Student: A histidine sits on one of the target's helices, beside a cluster of aromatic side chains. What protein is this?

Tutor: It is a core-binding (CB) domain-containing protein from Acidulodesulfobacterium. Nothing here is measured: all structures and binding effects are a model's predictions.

Student: The target sequence is: MGKLLDFYKQHRRLFLAQKHQNTSKTQKFRDKAAIKFFSFCESQNLLHTDGIRKKEVVKDFFDTKEMSNKSDETRRKYFLVIREIYRRFFKINIGIEVLK

The starting design, a 93-residue minibinder, is: SNTYEVSVPVDSAEAVRFSLAFSGGAGDRNDVILRTASGEERIPRATAEVDEDDVLVVRDADSGRVISIPASRITHIGVRFEDDEPFIVFTVN

Modelled complex:
Amino acid sequence: MGKLLDFYKQHRRLFLAQKHQNTSKTQKFRDKAAIKFFSFCESQNLLHTDGIRKKEVVKDFFDTKEMSNKSDETRRKYFLVIREIYRRFFKINIGIEVLK
Amino acid sequence: SNTYEVSVPVDSAEAVRFSLAFSGGAGDRNDVILRTASGEERIPRATAEVDEDDVLVVRDADSGRVISIPASRITHIGVRFEDDEPFIVFTVN
């Protein structure tokens, strides 16, 4: 079967759909954040949704050099997108402590 | 009235589960549309889940009616917005 990122790319239109007139900038950021997160998961050989259930994956993502170099505000923006993904997939509320 | 729909093809039970999660509909009460060759059936206030036997189970919260569709029969999953009301749309072959 396809990899996790391939699944996201095939189905991302559902993630990006909104009931109100949205800004394309907001949806472009959500798409970018999701792509970066799922790309990270694949780099860790986590190829299926069951493999990313552990929230330690999220902490590891934010500990990468790239994410560590981003501002606190930008890191919070990424966190909100990832929290939404985990809520949708697992009904899990990832706490902000993953950013420490 | 404003109506638009986003729909994606699905080809496995895993794809159906993934798409349900991205539509925001897994396990929550949602308005559901079952689209077949003969038309659309609307089930407001439903839940939709794929069970361990790869069957999509749609439960009408008000009546308790249950509709079971093998995931292999689902060809597309979408979200339709009708005047800000989202519907999860299953296209059934």
């Amino acid at each position: 079967m396809g990899k996790l990122l391939d699944f996201y790319k095939q189905h991302r239109r559902l993630f990006l759909a909104q009931k109100h007139q949205n800004t394309s900038k907001t949806q472009k950021f959500r798409d970018k954040a999701a792509i970066k997160f799922f790309s990270f998961c694949e780099s860790q050989n986590l190829l299926h949704t069951d493999g990313i259930r552990k929230k330690e994956v999220v902490k590891d993502f934010f500990d990468t050099k790239e994410m560590s170099n981003k501002s606190d505000e930008t890191r919070r923006k990424y966190f909100l997108v990832i929290r939404e993904i985990y809520r949708r997939f697992f009904k899990i509320n990832i706490g902000i402590e993953v950013l420490k | 009235s404003n109506t638009y729909e986003v729909s994606v093809p699905v080809d496995s039970a895993e794809a159906v589960r993934f798409s349900l999660a991205f539509s925001g509909g897994a396990g929550d009460r949602n308005d559901v549309i079952l689209r077949t060759a003969s038309g659309e059936e609307r089930i407001p206030r439903a839940t939709a889940e794929v069970d361990e036997d790869d069957v999509l189970v749609v439960r009408d919260a008000d009546s308790g009616r249950v509709i079971s569709i093998p995931a292999s029969r689902i060809t597309h999953i979408g979200v339709r917005f009708e005047d800000d009301e989202p519907f999860i749309v299953f296209t059934v072959n």

How do they meet?

Tutor: The binder's first helix lays Phe18 and Phe22 against the target's His11 and aromatic residues such as Tyr8 and Phe89. Its first strand runs past target Arg13, Leu14 and Ala17. Each candidate is compared with the parent sequence, the best design up to that point.

Student: What does Ala15Val do in the binder's helix?

Tutor: It is predicted to destabilize the complex severely. Ala15 only grazes target Phe7 and His11, and with valine the model cannot place the binder reliably. The gap may be too narrow for a branched side chain, and valine also suits helices less well.

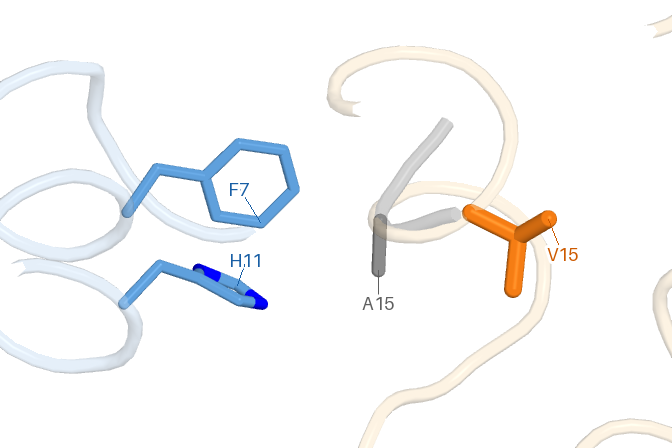
Ala15Val is overlaid on the parent's pose near target Phe7 and His11, with the old side chain gray, the new one orange and target residues blue. Throughout, dashed lines are the polar contacts of just the one model drawn; only those that persist from model to model count as bonds in the text.

Student: And Ala15Phe?

Tutor: This candidate is expected to be a much weaker binder. Its binding position is also uncertain. A ring might in principle stack with target Phe7, but the result suggests there is no room for it.

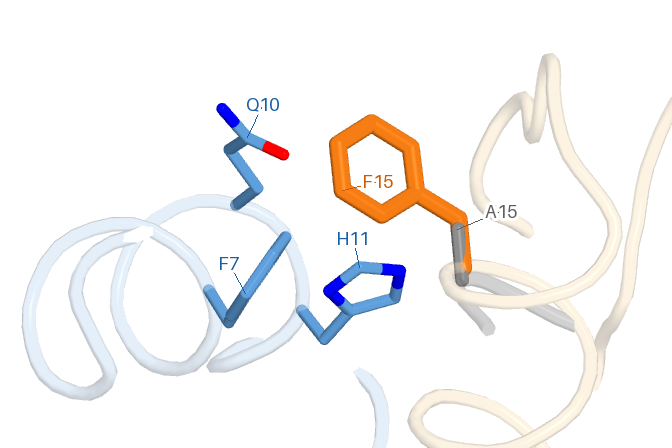
Ala15Phe is shown with target Phe7, Gln10 and His11.

Student: What about Val6Glu, on the first strand?

Tutor: The prediction is a weaker binder. Val6 rests against target Arg13 and Ala17, whereas glutamate keeps only Ala17 and forms no salt bridge with the arginine. Binder Tyr4 also loses its hydrogen bond to the target's Gln18 backbone, and binder Phe18 loses target Tyr8. Valine's compact, nonpolar shape probably seats this strand better.

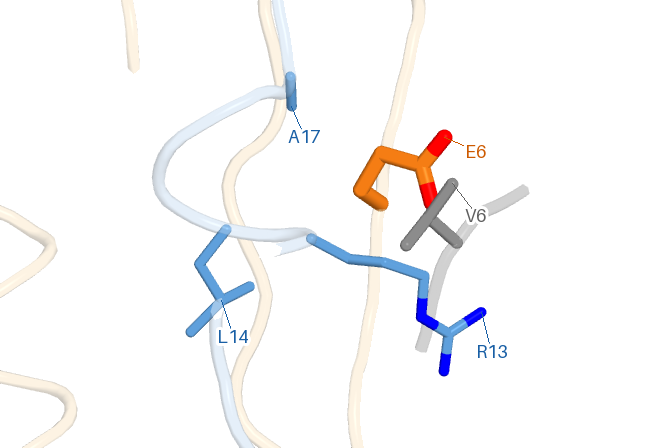
Val6Glu appears beside target Arg13, Leu14 and Ala17.

Student: How does Asp11Asn fare?

Tutor: Predicted binding is essentially unchanged. Neither side chain makes lasting contact with the target from this binder loop, so the charge seems to matter little.

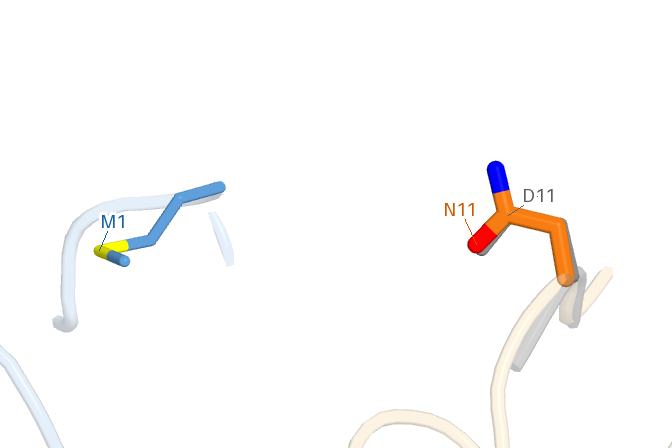
Asp11Asn is shown with target Met1.

Student: What happens with Val8Thr/Pro9His?

Tutor: The complex is predicted to be about as stable as before. Threonine keeps valine's contacts with target His11 and Leu14 and adds a hydrogen bond to the backbone of target Gln10. Pro9 only brushed target His11, while His9 bonds to Gln10 through its own backbone. The new bonds may merely repay the cost of taking polar groups out of water.

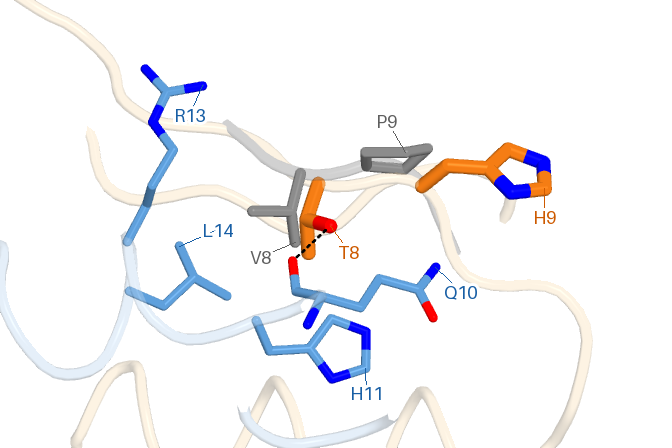
Val8Thr/Pro9His is drawn with target Gln10, His11, Arg13 and Leu14.

Student: And Phe22Tyr/Ser23Lys?

Tutor: Together they are predicted to destabilize the complex greatly. Phe22 nestles among target Tyr8, His11, Leu14, Phe15, Phe38 and Phe89, while Ser23 skims target Leu14 and Arg88. No dependable arrangement emerges for the candidate. Burying a hydroxyl could be costly, as could putting lysine near an arginine, but the effects cannot be separated.

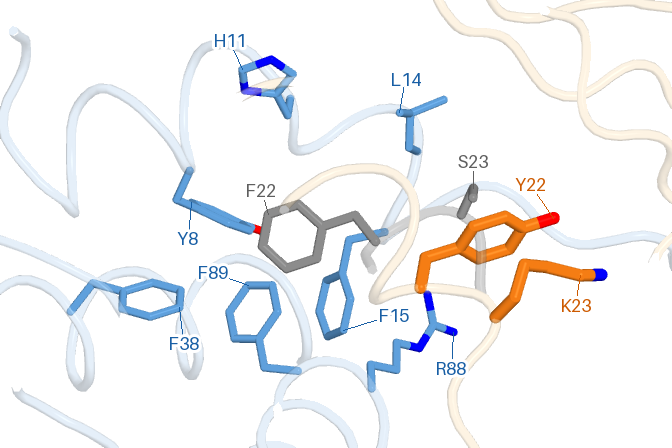
Phe22Tyr/Ser23Lys is overlaid on the parent's pose among target Tyr8, His11, Leu14, Phe15, Phe38, Arg88 and Phe89.

Student: What comes of Ser19Asp/Asp28Asn?

Tutor: A weaker binder is expected. In the parent sequence, Ser19 hydrogen-bonds to target His11, and Asp28 forms a salt bridge with target Lys91. The candidate's placement is uncertain, but asparagine cannot form that bridge, and aspartate brings a charge close to target Leu14. Either might be responsible.

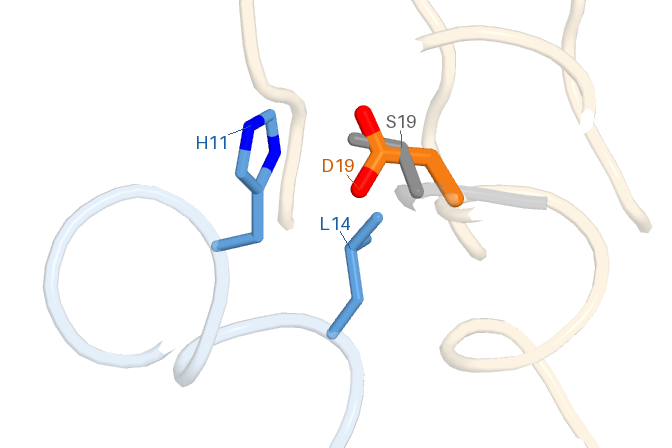
Ser19Asp is shown with target His11 and Leu14.

Student: What does Ala15Ser do?

Tutor: It leaves predicted stability about level, so the parent sequence keeps alanine. Serine makes the same glancing contact with target Phe7 and His11. It is apparently small enough to fit, but its hydroxyl gains no bond to the target.

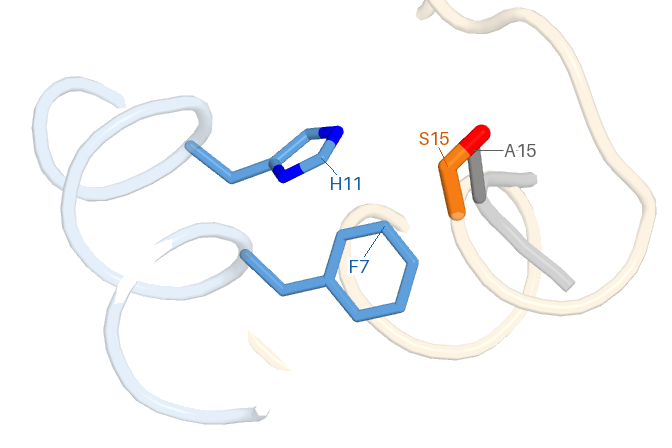
Ala15Ser sits beside target Phe7 and His11.

Student: How about Phe22Met/Gly24Ala?

Tutor: This pair is predicted to stabilize the complex, and it enters the parent sequence. Met22 retains target Tyr8, Phe15 and Phe89 and the backbone hydrogen bond to target Arg88. It gives up the ring's other contacts but adds a backbone-to-backbone bond with target Phe15. Gly24 hardly reached Arg88, whereas Ala24 bonds to it through the backbone. Binder Ser7 loses its backbone bond to target Arg13.

Flexible methionine may settle more easily into the pocket, and alanine may steady the loop, but neither edit can be credited alone.

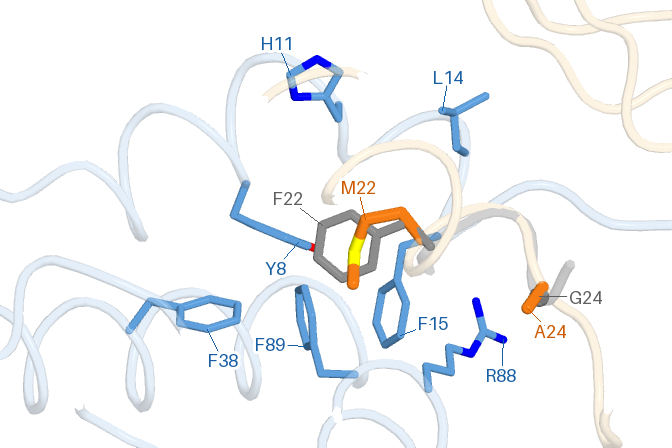
Phe22Met/Gly24Ala is drawn with target Tyr8, His11, Leu14, Phe15, Phe38, Arg88 and Phe89.

Student: What is the result of Ser19Ala?

Tutor: The candidate is expected to be a stronger binder, and it becomes the parent sequence. Serine both touches target His11 and hydrogen-bonds to it, while alanine keeps only the close contact. That bond may be worth less than the cost of burying a hydroxyl, and alanine also favors the helix.

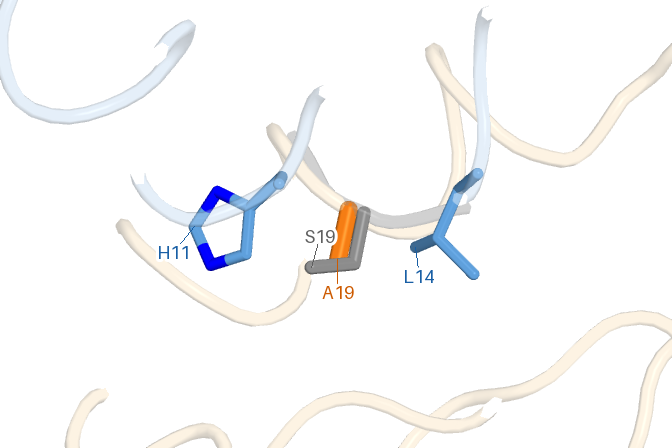
Ser19Ala appears with target His11 and Leu14.

Student: And Ala19Asp/Phe81Leu?

Tutor: The model predicts a far less stable complex. Ala19 lies against target His11, and Phe81, on a binder strand, covers target Ala17, Gln18 and Lys19. The candidate has no trustworthy placement. Aspartate at binder position 19 is a suspect in two poor candidates, but both carry another edit, and losing the ring could matter here.

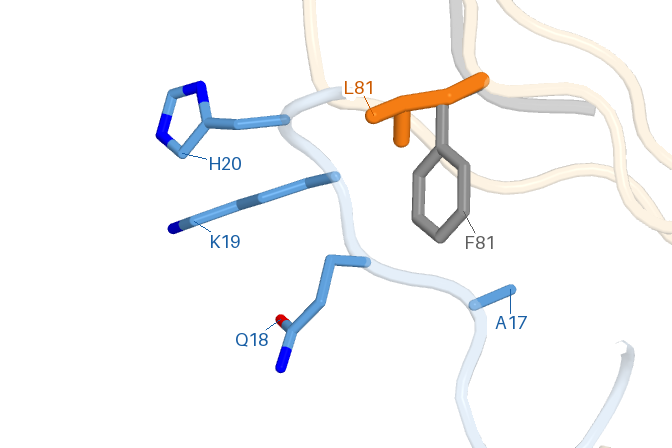
Phe81Leu is overlaid on the parent's pose beside target Ala17, Gln18, Lys19 and His20.

Student: What about Phe81Trp?

Tutor: It is expected to make a weaker binder. Tryptophan keeps target Gln18 and Lys19 but loses Ala17. Binder Val6 gains contact with that alanine and binder Asp84 forms a salt bridge with target Lys19, while binder Tyr4 leaves target Gln21. The larger ring may shift how the strands sit, though these mixed changes do not clearly explain the decline.

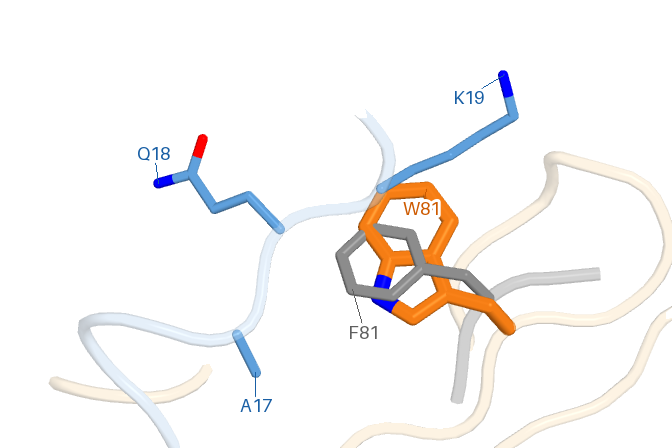
Phe81Trp is shown against target Ala17, Gln18 and Lys19.

Student: How does Ala19Lys turn out?

Tutor: It is predicted to destabilize the complex sharply. Where alanine fits against target His11, lysine leaves the model unsure how the proteins meet. A long chain probably crowds this spot, and its positive charge is unlikely to suit an already basic target helix.

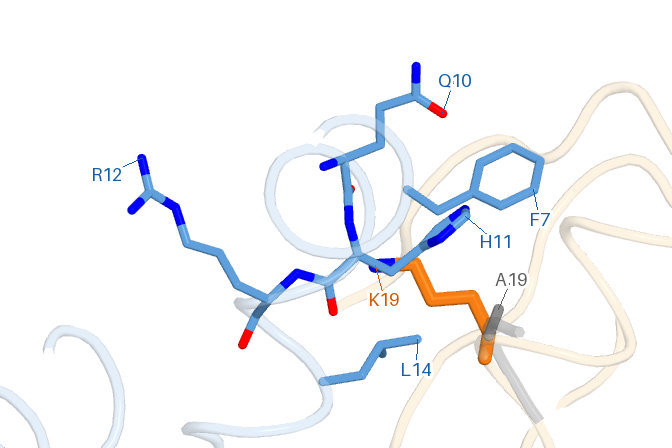
Ala19Lys is overlaid on the parent's pose near target Phe7, Gln10, His11, Arg12 and Leu14.

Student: And Ala19Gly?

Tutor: Expected binding is about the same, and alanine stays. Glycine only skims target His11 and Leu14. Binder Ala15 gains a backbone hydrogen bond to His11, while binder Val8 loses His11 and binder Met22 loses Leu14. These changes may cancel, and they suggest that smallness matters more here than the methyl group itself.

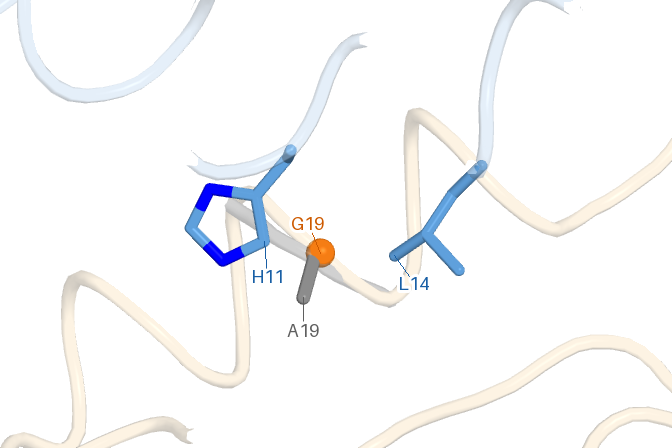
Ala19Gly is drawn with target His11 and Leu14.

Student: What does Ala15Ser do in the current parent sequence?

Tutor: Here it is predicted to stabilize the complex, and it is carried forward. Alanine rests on target Phe7, whereas serine hydrogen-bonds to target His11. Binder Val8 loses its contact with that histidine.

The same edit was neutral when binder Ser19 was bonded to His11. With Ala19, the histidine may be free to accept a new partner, although binder positions 22 and 24 have changed too. An edit's value can depend on its neighbors.

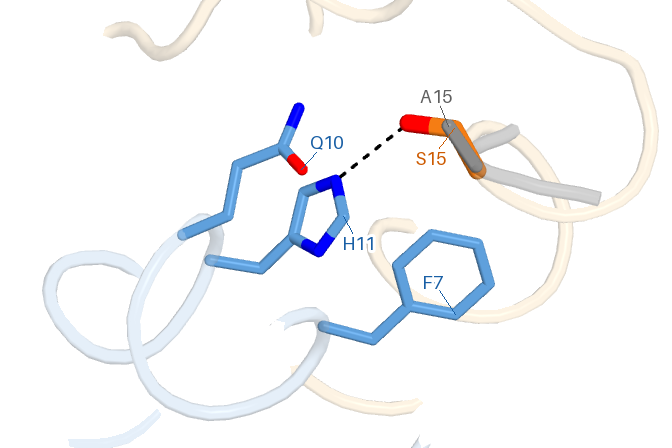
Ala15Ser is shown with target Phe7, Gln10 and His11.

Student: What about His76Arg?

Tutor: No real change in stability is predicted, so histidine remains. Neither residue holds a contact with the target from this binder strand. Elsewhere, binder Ala24 gains a backbone bond to target Arg88, binder Ala21 loses touch with Arg88, and binder Met22 loses its backbone bond to target Phe15, with no evident net effect.

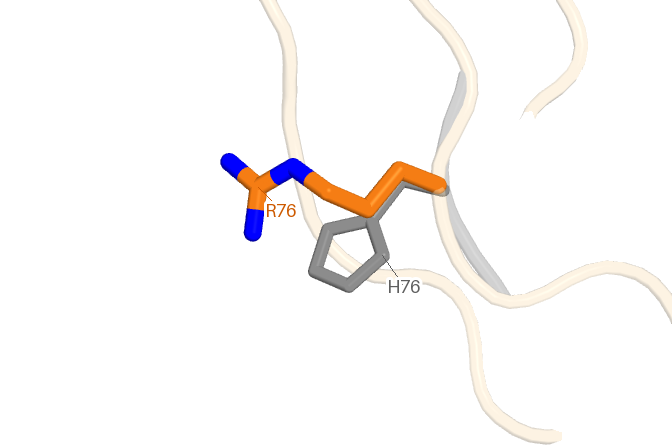
His76Arg is shown with no target residue near enough to draw.

Student: And Ala19Phe?

Tutor: A far weaker binder is expected. The ring replaces a methyl group tucked against target His11, and the binder can no longer be placed with any certainty. Since nonpolar phenylalanine fares as poorly as lysine, bulk is the likely shared problem.

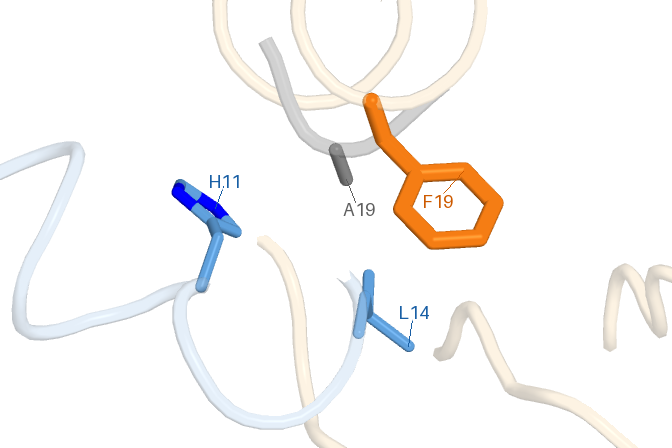
Ala19Phe is overlaid on the parent's pose beside target His11 and Leu14.

Student: Which design is best overall?

Tutor: The one carrying Ala15Ser/Ser19Ala/Phe22Met/Gly24Ala. It is expected to be a much stronger binder than the starting design, and its interface is modelled with confidence.

Its sequence is: SNTYEVSVPVDSAESVRFALAMSAGAGDRNDVILRTASGEERIPRATAEVDEDDVLVVRDADSGRVISIPASRITHIGVRFEDDEPFIVFTVN

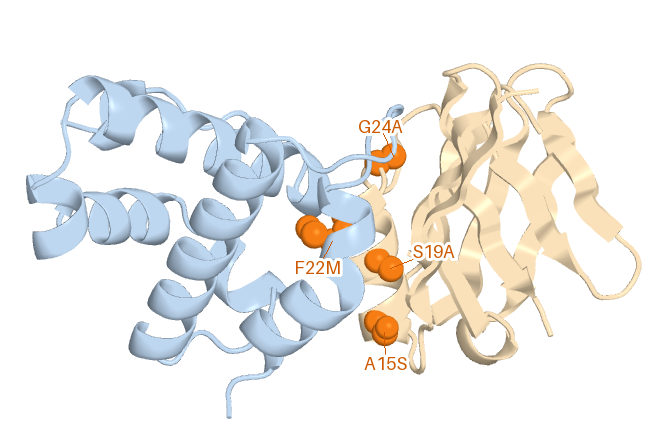
The whole final complex has the target in pale blue and the binder in pale orange, with side chains that differ from the start as orange spheres.

Student: So what does this target want from a binder?

Tutor: The predictions favor a helix that fits closely around target His11, with small residues at binder positions 15 and 19. The preferred pairing is Ser15, which hydrogen-bonds to the histidine, and Ala19, which rests against it. Nonpolar side chains fill the aromatic patch: binder Phe18 meets target Phe7, Tyr8 and Phe89, and binder Met22, adopted together with Ala24, meets target Tyr8, Leu14, Phe15 and Phe89.

On the binder's strands, the predictions prefer Val6 against target Arg13 and Ala17, and Phe81 against target Ala17, Gln18 and Lys19. Binder Tyr4 bonds to the target's Gln18 backbone. At the rim, binder Glu14 pairs with target Lys3, and binder Asp28 with target Arg87 and Lys91, though neither acid is examined alone.

The predictions disfavor branched or bulky residues at binder position 15, long or bulky ones at 19, glutamate at 6 and tryptophan at 81. Aspartate at 19 and the Tyr22/Lys23 pair also warrant caution. Near this histidine, a close fit appears to matter more than a larger side chain.